The starting design was a 70-residue minibinder that laid two helices against a bacterial DNA alkylation repair protein.

Target sequence: MNAQYELTKRFSSEFSIRQFLIQEQERTLAQLLKWVSDPNPHVRRLCSEGSRPRLPWAKRIPSFMVNPNPVLPILEILKDDQSLYVRRSVANHLGDIAKDHPDLVFEICERWLAGSSNEIRWLIRHALRHPAKKGDRVALKIRAVAKAKK

Starting binder sequence: MSARRQGKPGIAMLQQLVRDAQADLAAVQRSGDKSAAAQAEIRYLKREIRDSKASIRLLSELVELFKGKD

Structure prediction before any mutation:
């Protein structure tokens, strides 16, 4: 594997989208909502990954750290994506949101658990892994329910 | 310092990545190497080219969407 290709792609794709989100948030989000149905899972993943409030190694998006609600429609659509790489990005994105808004993420996860697939249950367990590691009782309860469902 | 200006260098970098990956793919395919490692490299390069072209399309659409917003 050529690490240079992976680094170039990441810096050119994910970080460029974040600049548009910082400077032109509303119109950029509207465009991402059109791309959540793109046939290429790389494009769909970028919609979630590029809008993460706390993307590793990237500049944070403070407006989404303060108010994640404008991004939630993207996550609502992509949680059911056929691609694990897309669903993993959704889980990590919820994890970012949980650092600043744990009660909101708990409410979302509880709503998603109803009638959930194995894929959604995994996504929820992954999204809540850090608050669970810290012993958060609500996170542990939600993860236990997600583990028990089949 | 508009997002539109920052998107154009990213497009140029991705275009160069595509050219380099296409050259690498052609070289592996011409070698006749049928090993598992060569086949994995071919799959990797094809995926890299496809994804980079998709990223170029996305960034080009964003740059165009904000034309004149400097």
């Amino acid at each position: 594997m050529n690490a240079q290709y992976e680094l170039t792609k990441r810096f050119s794709s994910e970080f460029s989208i974040r600049q548009f989100l910082i400077q032109e948030q509303e119109r950029t989000l509207a465009q991402l909502l059109k791309w959540v149905s793109d046939p290429n899972p790389h494009v769909r993943r970028l919609c979630s990954e590029g809008s993460r409030p706390r993307l590793p190694w990237a500049k944070r998006i403070p407006s989404f750290m303060v108010n994640p609600n404008p991004v939630l429609p993207i996550l609502e659509i992509l949680k059911d994506d056929q691609s694990l790489y897309v669903r993993r990005s959704v889980a990590n994105h919820l994890g970012d949101i949980a650092k600043d808004h744990p009660d909101l993420v708990f409410e979302i996860c509880e709503r998603w658990l109803a009638g959930s697939s194995n894929e959604i249950r995994w996504l929820i367990r992954h999204a809540l892994r850090h608050p669970a590691k810290k012993g958060d009782r609500v996170a542990l309860k939600i993860r236990a329910v997600a583990k028990a469902k089949k | 310092m508009s997002a539109r200006r920052q998107g154009k260098p990213g497009i140029a970098m991705l275009q160069q990545l595509v050219r380099d990956a296409q050259a690498d793919l052609a070289a592996v395919q011409r070698s006749g190497d049928k090993s598992a490692a060569a086949q994995a490299e071919i799959r990797y390069l094809k995926r890299e080219i496809r994804d980079s072209k998709a990223s170029i399309r996305l960034l080009s659409e964003l740059v165009e969407l904000f034309k004149g917003k400097d």

The binder's first helix ran from Ala3, beside target Gln19, Phe20 and Gln23, to Asp24, beside target Tyr5. Its second helix returned past target Lys9 and His42 and set binder Leu58, Leu62 and Phe66 against a largely hydrophobic surface around target Phe20, Trp35 and Val43. All structures were predicted, and every outcome came from comparing modelled interfaces, with nothing measured.

## Mutant 1: A3I and L62I

The A3I and L62I mutant seemed, in prediction, to bind far less strongly than the incumbent, here the starting design. Binder positions 1 and 3 lost their backbone hydrogen bonds to target Gln23, and Ile62 traded target Gln31 for Ile17. The salt bridge from binder Asp51 to target Lys9 also went. Isoleucine branches close to the backbone and may have fitted poorly at either site.

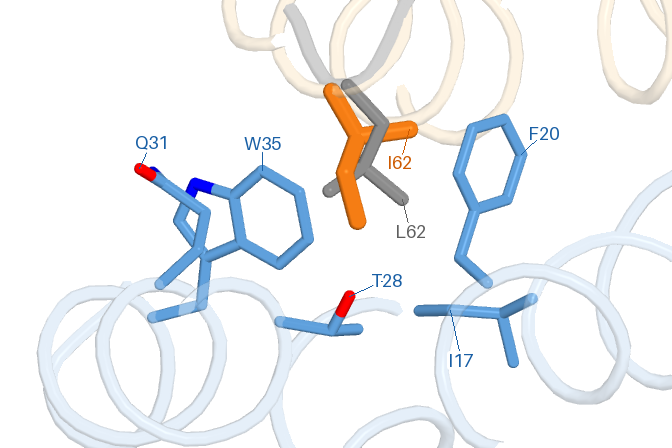
L62I among target Ile17, Phe20, Gln31 and Trp35, with the old side chain gray, the new one orange and the target's residues blue. Dashes in these pictures mark polar contacts in a single prediction; the text goes by what most predictions agree on, which may be fewer bonds.

## Mutant 2: Y44F and S55D

With Y44F and S55D, the binder was expected to bind about as strongly as the incumbent. Lacking the hydroxyl, binder Phe44 gave up hydrogen bonds to target Asn2 and Glu6 but met target Tyr5. Binder Asp55 kept the serine's hydrogen bonds to target Ser13 and His42 and added packing. These gains perhaps offset the loss of bonds from binder Asp20 and Asp51 to target Tyr5 and Lys9. Neither mutation was kept.

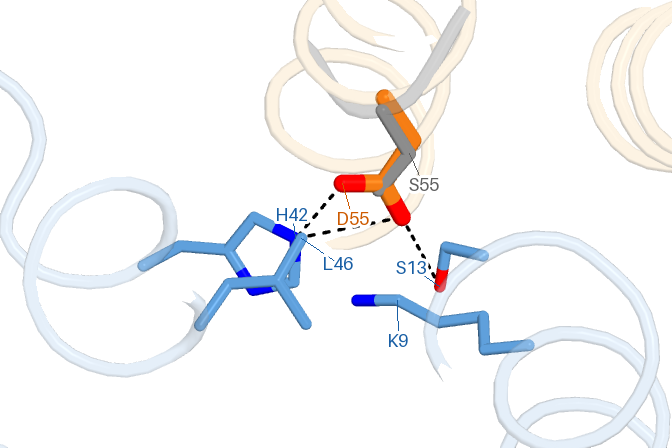
S55D with target Lys9, Ser13, His42 and Leu46.

## Mutant 3: L45I and L58F

The pair under evaluation was L45I and L58F, and the result was a looser predicted binder than the incumbent. Binder Ile45 nearly lost touch with target Tyr5, while Phe58 extended beyond target Trp35 and Val43 to Ile17, Leu32 and Leu46. Binder Asp20 and Asp51 again lost their bonds. The ring's wider reach may have come at the expense of fit elsewhere.

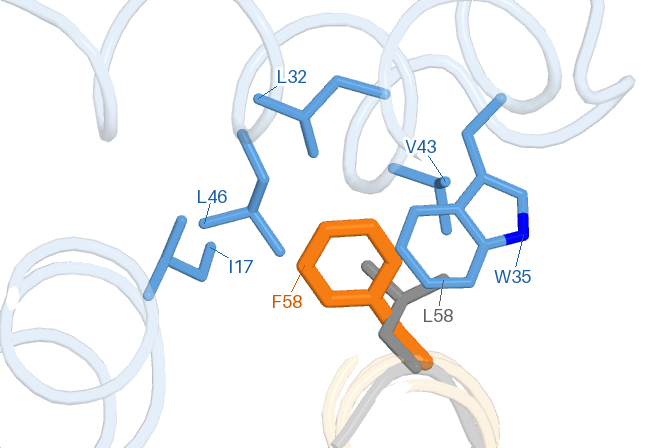
L58F with target Ile17, Leu32, Trp35, Val43 and Leu46.

## Mutant 4: Y44F and L58V

The Y44F and L58V mutant appeared in the model to bind more strongly, and it became the incumbent. Binder Val58 retained target Trp35 and Val43 and added Ile17, while Phe44 again exchanged hydrogen bonding for contact with target Tyr5. Binder Asp20 lost its backbone bond to that tyrosine. A smaller residue at 58 may have seated the helix better, though neither mutation was tested alone.

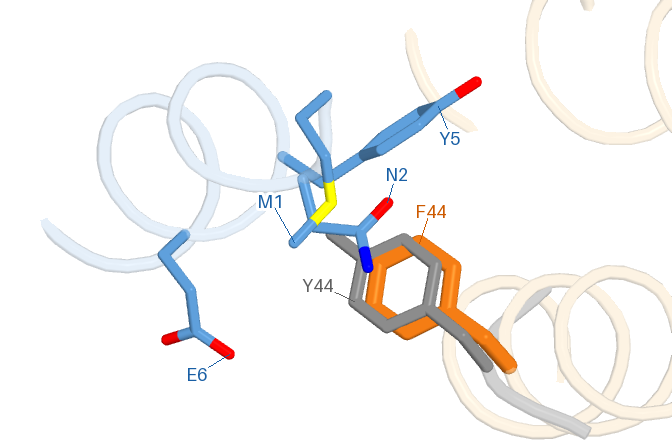
Y44F with target Met1, Asn2, Tyr5 and Glu6.

## Mutant 5: A3L and L62V

Once given A3L and L62V, the binder was predicted to bind far less strongly than the incumbent. It could not be placed reliably, so its new contacts were unknown. Leucine may have crowded binder Ala3's site beside target Gln23, or valine may have been too short to span target Phe20, Gln31 and Trp35.

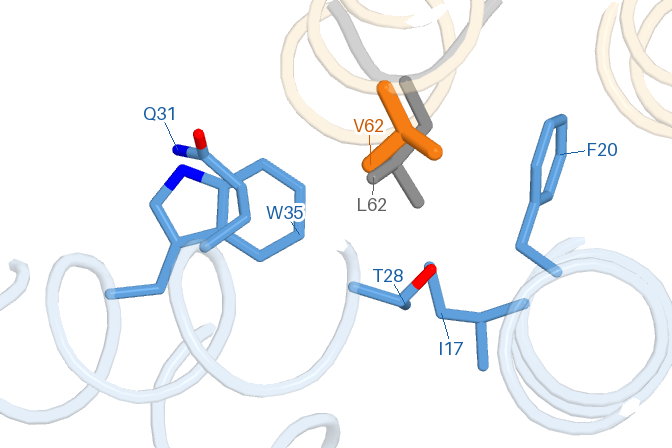
L62V with target Ile17, Phe20, Gln31 and Trp35.

## Mutant 6: R4Q and D51P

Next came R4Q and D51P, which yielded a far looser modelled binder with no dependable placement. Binder Arg4 had only grazed target Phe20, whereas Asp51 had rested on target His42 and made a backbone hydrogen bond with it. Proline lacks the amide hydrogen that a helix needs, so distortion of the second helix was a plausible cause.

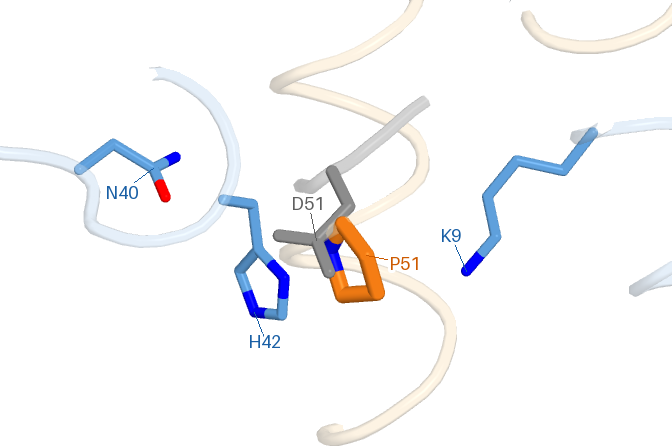
D51P with target Lys9, Asn40 and His42.

## Mutant 7: E48R and L59Q

It seemed from the prediction that the E48R and L59Q mutant bound far less strongly than the incumbent, and its position was uncertain. Binder Glu48 had formed a salt bridge with target Lys9, which arginine would tend to repel. Binder Leu59 had lain against target Ser16, and glutamine may have put a polar group where it was costly to bury.

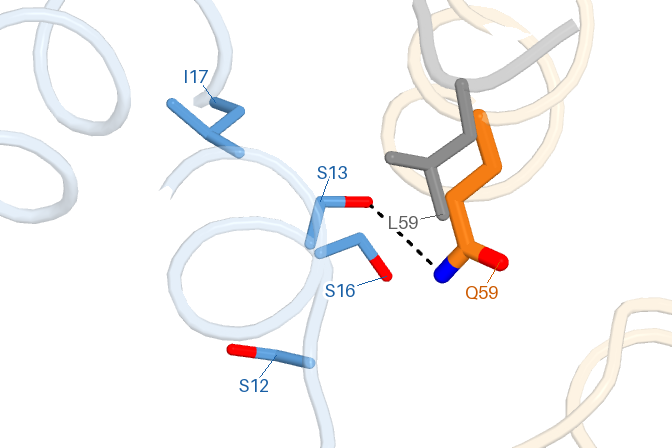
L59Q with target Ser12, Ser13, Ser16 and Ile17.

## Mutant 8: E48W and V58F

Carrying E48W and V58F, the binder was expected to hold the target far more weakly. No trustworthy arrangement emerged. Binder Glu48 had fitted against target Tyr5 and Lys9, and Val58 against target Ile17, Trp35 and Val43. A large ring at either site could have propped the helix away from the surface.

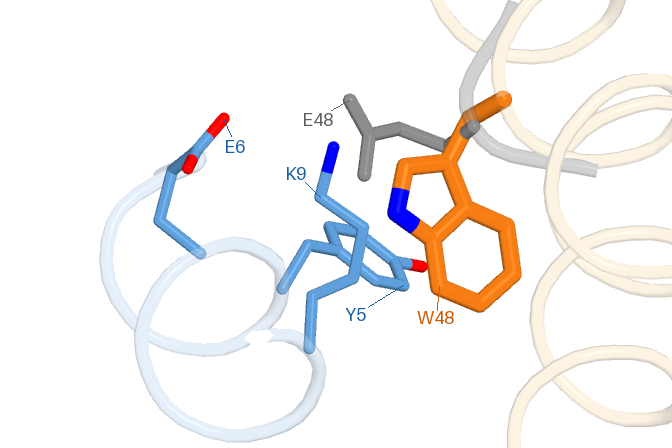
E48W, laid onto the earlier design's pose, with target Tyr5, Glu6 and Lys9.

## Mutant 9: A3Q and F44N

The mutations examined were A3Q and F44N, and the computed binding was far looser than the incumbent's. Binder Gln3 merely brushed target Gln23, losing alanine's packing and backbone bond, and Asn44 made no lasting contact. Binder Ala21, Asp24 and Leu45 also let go of target Tyr5, suggesting that both ends of the interface had loosened.

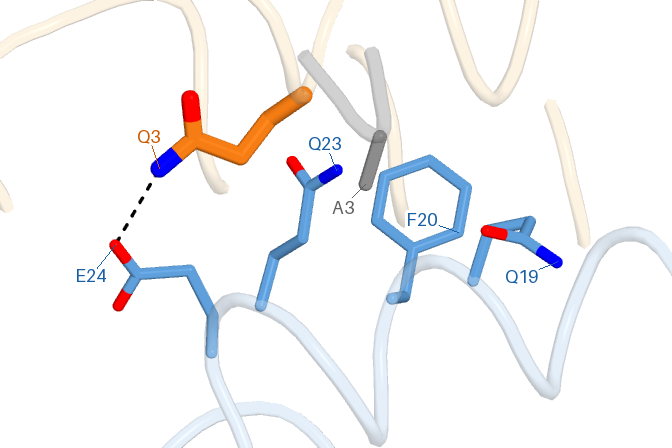
A3Q with target Gln19, Phe20, Gln23 and Glu24.

## Mutant 10: F44S and A54S

The F44S and A54S mutant looked far weaker than the incumbent in predicted binding, and its contacts could not be read reliably. Serine at binder position 44 removed the ring that had covered target Asn2 and Tyr5. That seemed the larger change, since binder Ala54 had only skimmed target Asn40, His42 and Val43, but a hydroxyl there may also have been unwelcome.

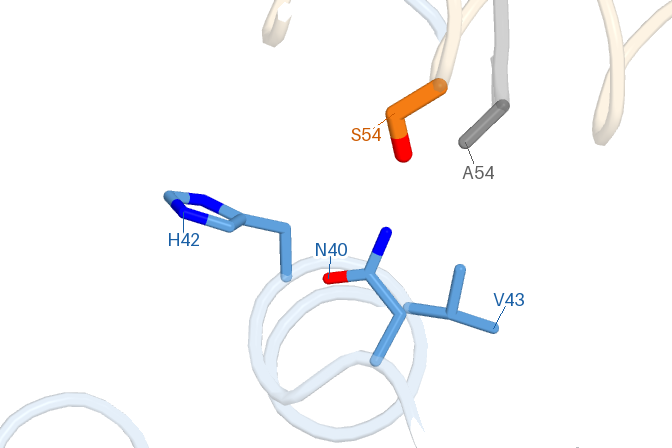
A54S with target Asn40, His42 and Val43.

## Mutant 11: M13S and L59N

When M13S and L59N were introduced, the binder was predicted to bind far less strongly. Binder Met13 had leaned on target Thr8 and Leu59 on target Ser16, but their replacements made only glancing contacts. Binder Leu62 also shifted from target Gln31 to Ile17. Lost nonpolar packing probably mattered, even though the partners were threonine and serine.

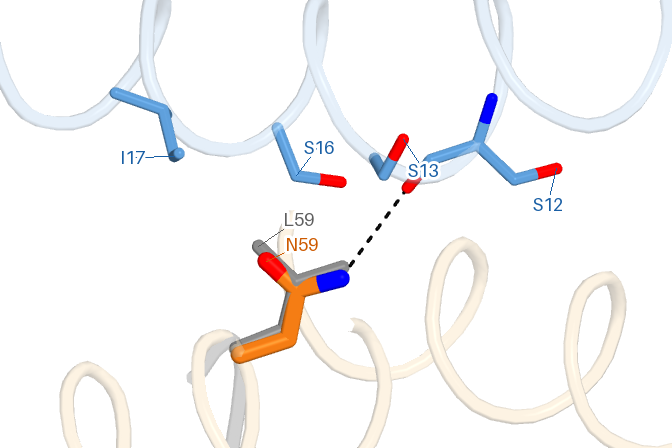
L59N with target Ser12, Ser13, Ser16 and Ile17.

## Mutant 12: D51Y and V58F

Here the pair was D51Y and V58F, giving a far looser predicted binder that the model could not position with confidence. Tyrosine may have been too bulky where binder Asp51 had met target His42. Phenylalanine at binder position 58 had now fared poorly with three different partner mutations, which suggested that the site by target Trp35 and Val43 disfavored it.

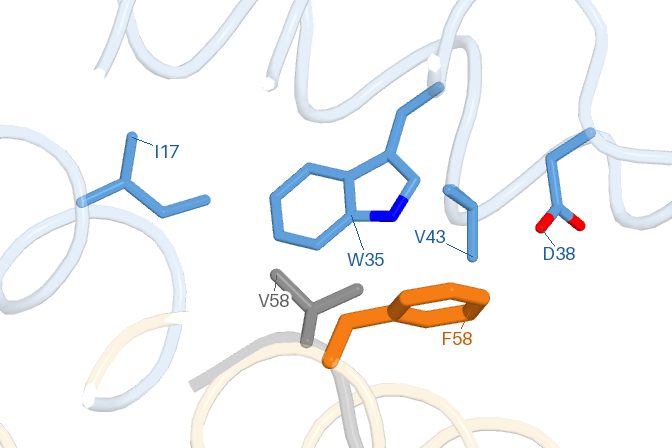
V58F with target Ile17, Trp35, Asp38 and Val43.

## Mutant 13: E48M and L65M

The E48M and L65M mutant seemed, as modelled, to bind more strongly, and it replaced the incumbent. Binder Met48 gave up the salt bridge to target Lys9 but lay along Tyr5, Glu6 and Lys9, without setting a negative charge beside that glutamate. Binder Met65 kept the backbone bond to target Arg27 and added packing against it and Gln31, which binder Leu62 released.

Elsewhere, binder Leu17 met target Lys9, binder Asp20 regained target Tyr5, and binder Lys69 no longer sat near target Arg27. Better packing and less repulsion probably helped, although the two mutations' shares could not be separated.

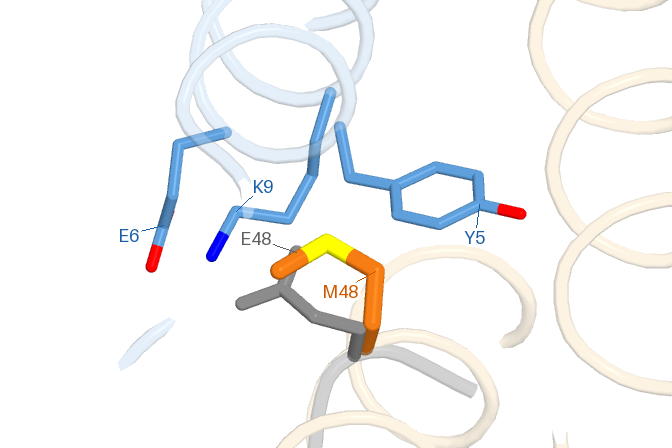
E48M with target Tyr5, Glu6 and Lys9.

## Mutant 14: A3L and A54E

With A3L and A54E, the binder was expected to bind far less strongly than the new incumbent, and no reliable complex was obtained. Binder Ala3 had nestled against target Gln19, Phe20 and Gln23, where leucine may have lacked room. Binder Ala54 had lightly touched target Asn40 and Val43, but light contact need not have meant space for a long, charged side chain.

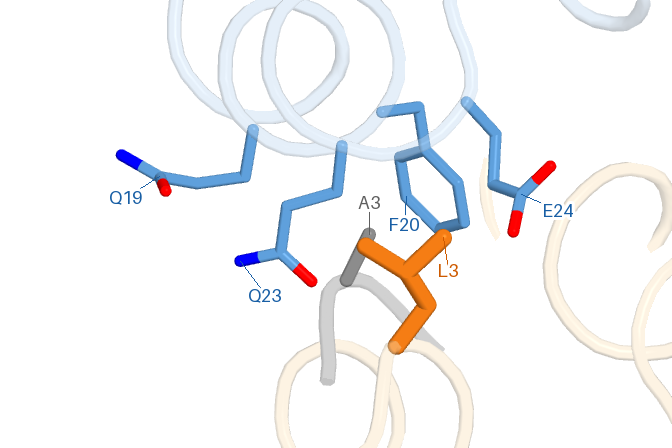
A3L with target Gln19, Phe20, Gln23 and Glu24.

## Mutant 15: R47K and V63Q

Under evaluation were R47K and V63Q, and the result was a far looser computed binder of uncertain placement. Binder Arg47 had made a salt bridge with target Glu6 while lying near Lys9, and binder Val63 had scarcely reached target Phe20. Since lysine preserved the charge, these contacts did not explain so large a drop.

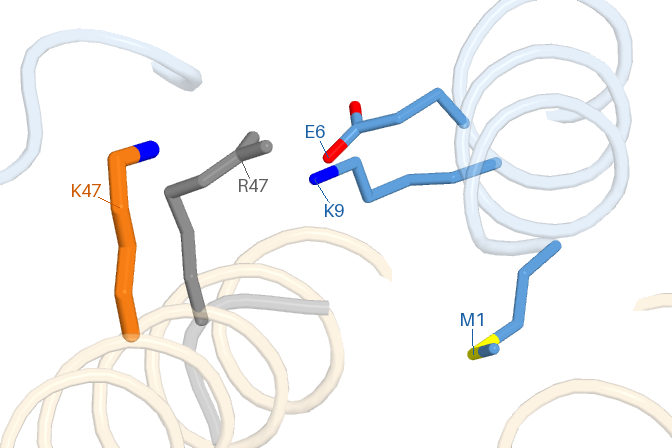
R47K with target Met1, Glu6 and Lys9.

## Mutant 16: V58I and L59T

The V58I and L59T mutant appeared in prediction to bind far less strongly than the incumbent, leaving its contacts unresolved. Isoleucine added bulk against target Ile17, Trp35 and Val43, while threonine offered target Ser16 a shorter, more polar neighbor. Threonine also favors helices less than leucine does, so both fit and helix stability may have suffered.

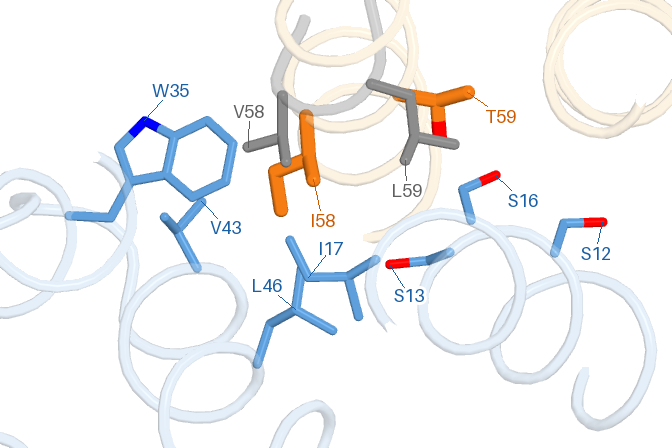
V58I and L59T with target Ser13, Ser16, Ile17, Trp35 and Val43.

## Mutant 17: P9Q and Q29R

After P9Q and Q29R, the binder was predicted to bind more strongly, and it became the incumbent. Neither position, both in the binder's first helix, touched the target consistently before or after. Binder Gln6, however, gained a hydrogen bond to the backbone of target Phe15. Removing the proline may have relaxed the helix nearby, but an indirect effect of binder Arg29 could not be excluded.

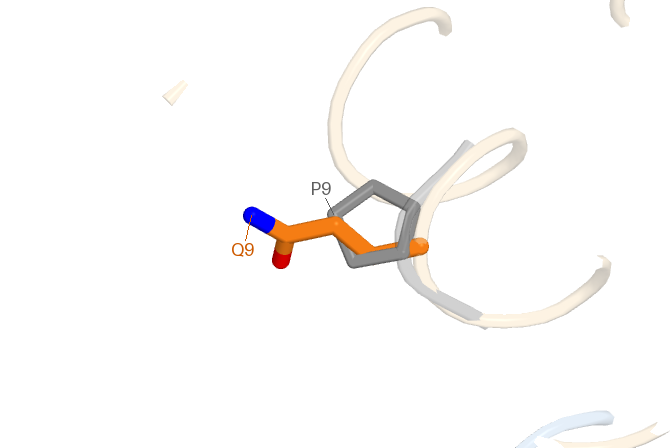
P9Q, with no target residue close enough to be drawn.

## The resulting design

The best design overall was mutant 17, which carried P9Q, Q29R, Y44F, E48M, L58V and L65M. Its interface was modelled with confidence, and its predicted binding was far stronger than the starting design's.

Final binder sequence: MSARRQGKQGIAMLQQLVRDAQADLAAVRRSGDKSAAAQAEIRFLKRMIRDSKASIRVLSELVEMFKGKD

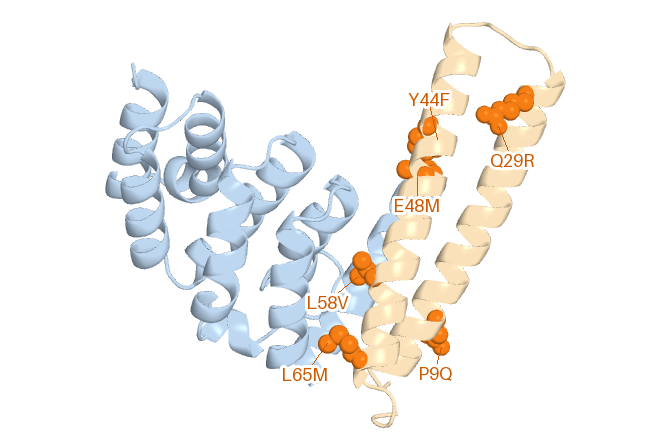
The whole final complex, with the target pale blue, the binder pale orange and the side chains that differ from the start as orange spheres.

Because mutations came in pairs, preferences at single positions remained inferences. Around target Tyr5, Glu6 and Lys9, the predictions favored nonpolar cover from binder Phe44, Leu45 and Met48, alongside Leu17 and Ala21. Across target Phe20, Arg27, Trp35 and Val43, they favored the binder's compact Val58 with Leu62, Met65 and Phe66. They also favored a small alanine at binder position 3 against target Gln23, leucine at 59 against target Ser16, and possibly a first helix free of proline.

Polar contacts completed the preferred interface. Binder Asp24 hydrogen-bonded to target Tyr5, and binder Ser55 to target Ser13 and His42. Binder Arg47, Asp51, Arg57 and Lys69 formed salt bridges with target Glu6, Lys9, Asp38 and Glu24, respectively.

The predictions went against binders with larger residues at 3 or 54, small polar ones at 44, arginine or tryptophan at 48, proline or tyrosine at 51, phenylalanine at 58, polar residues at 59, or isoleucine or valine at 62. Overall, they favored unbroken helices whose hydrophobic side chains covered this surface without crowding it.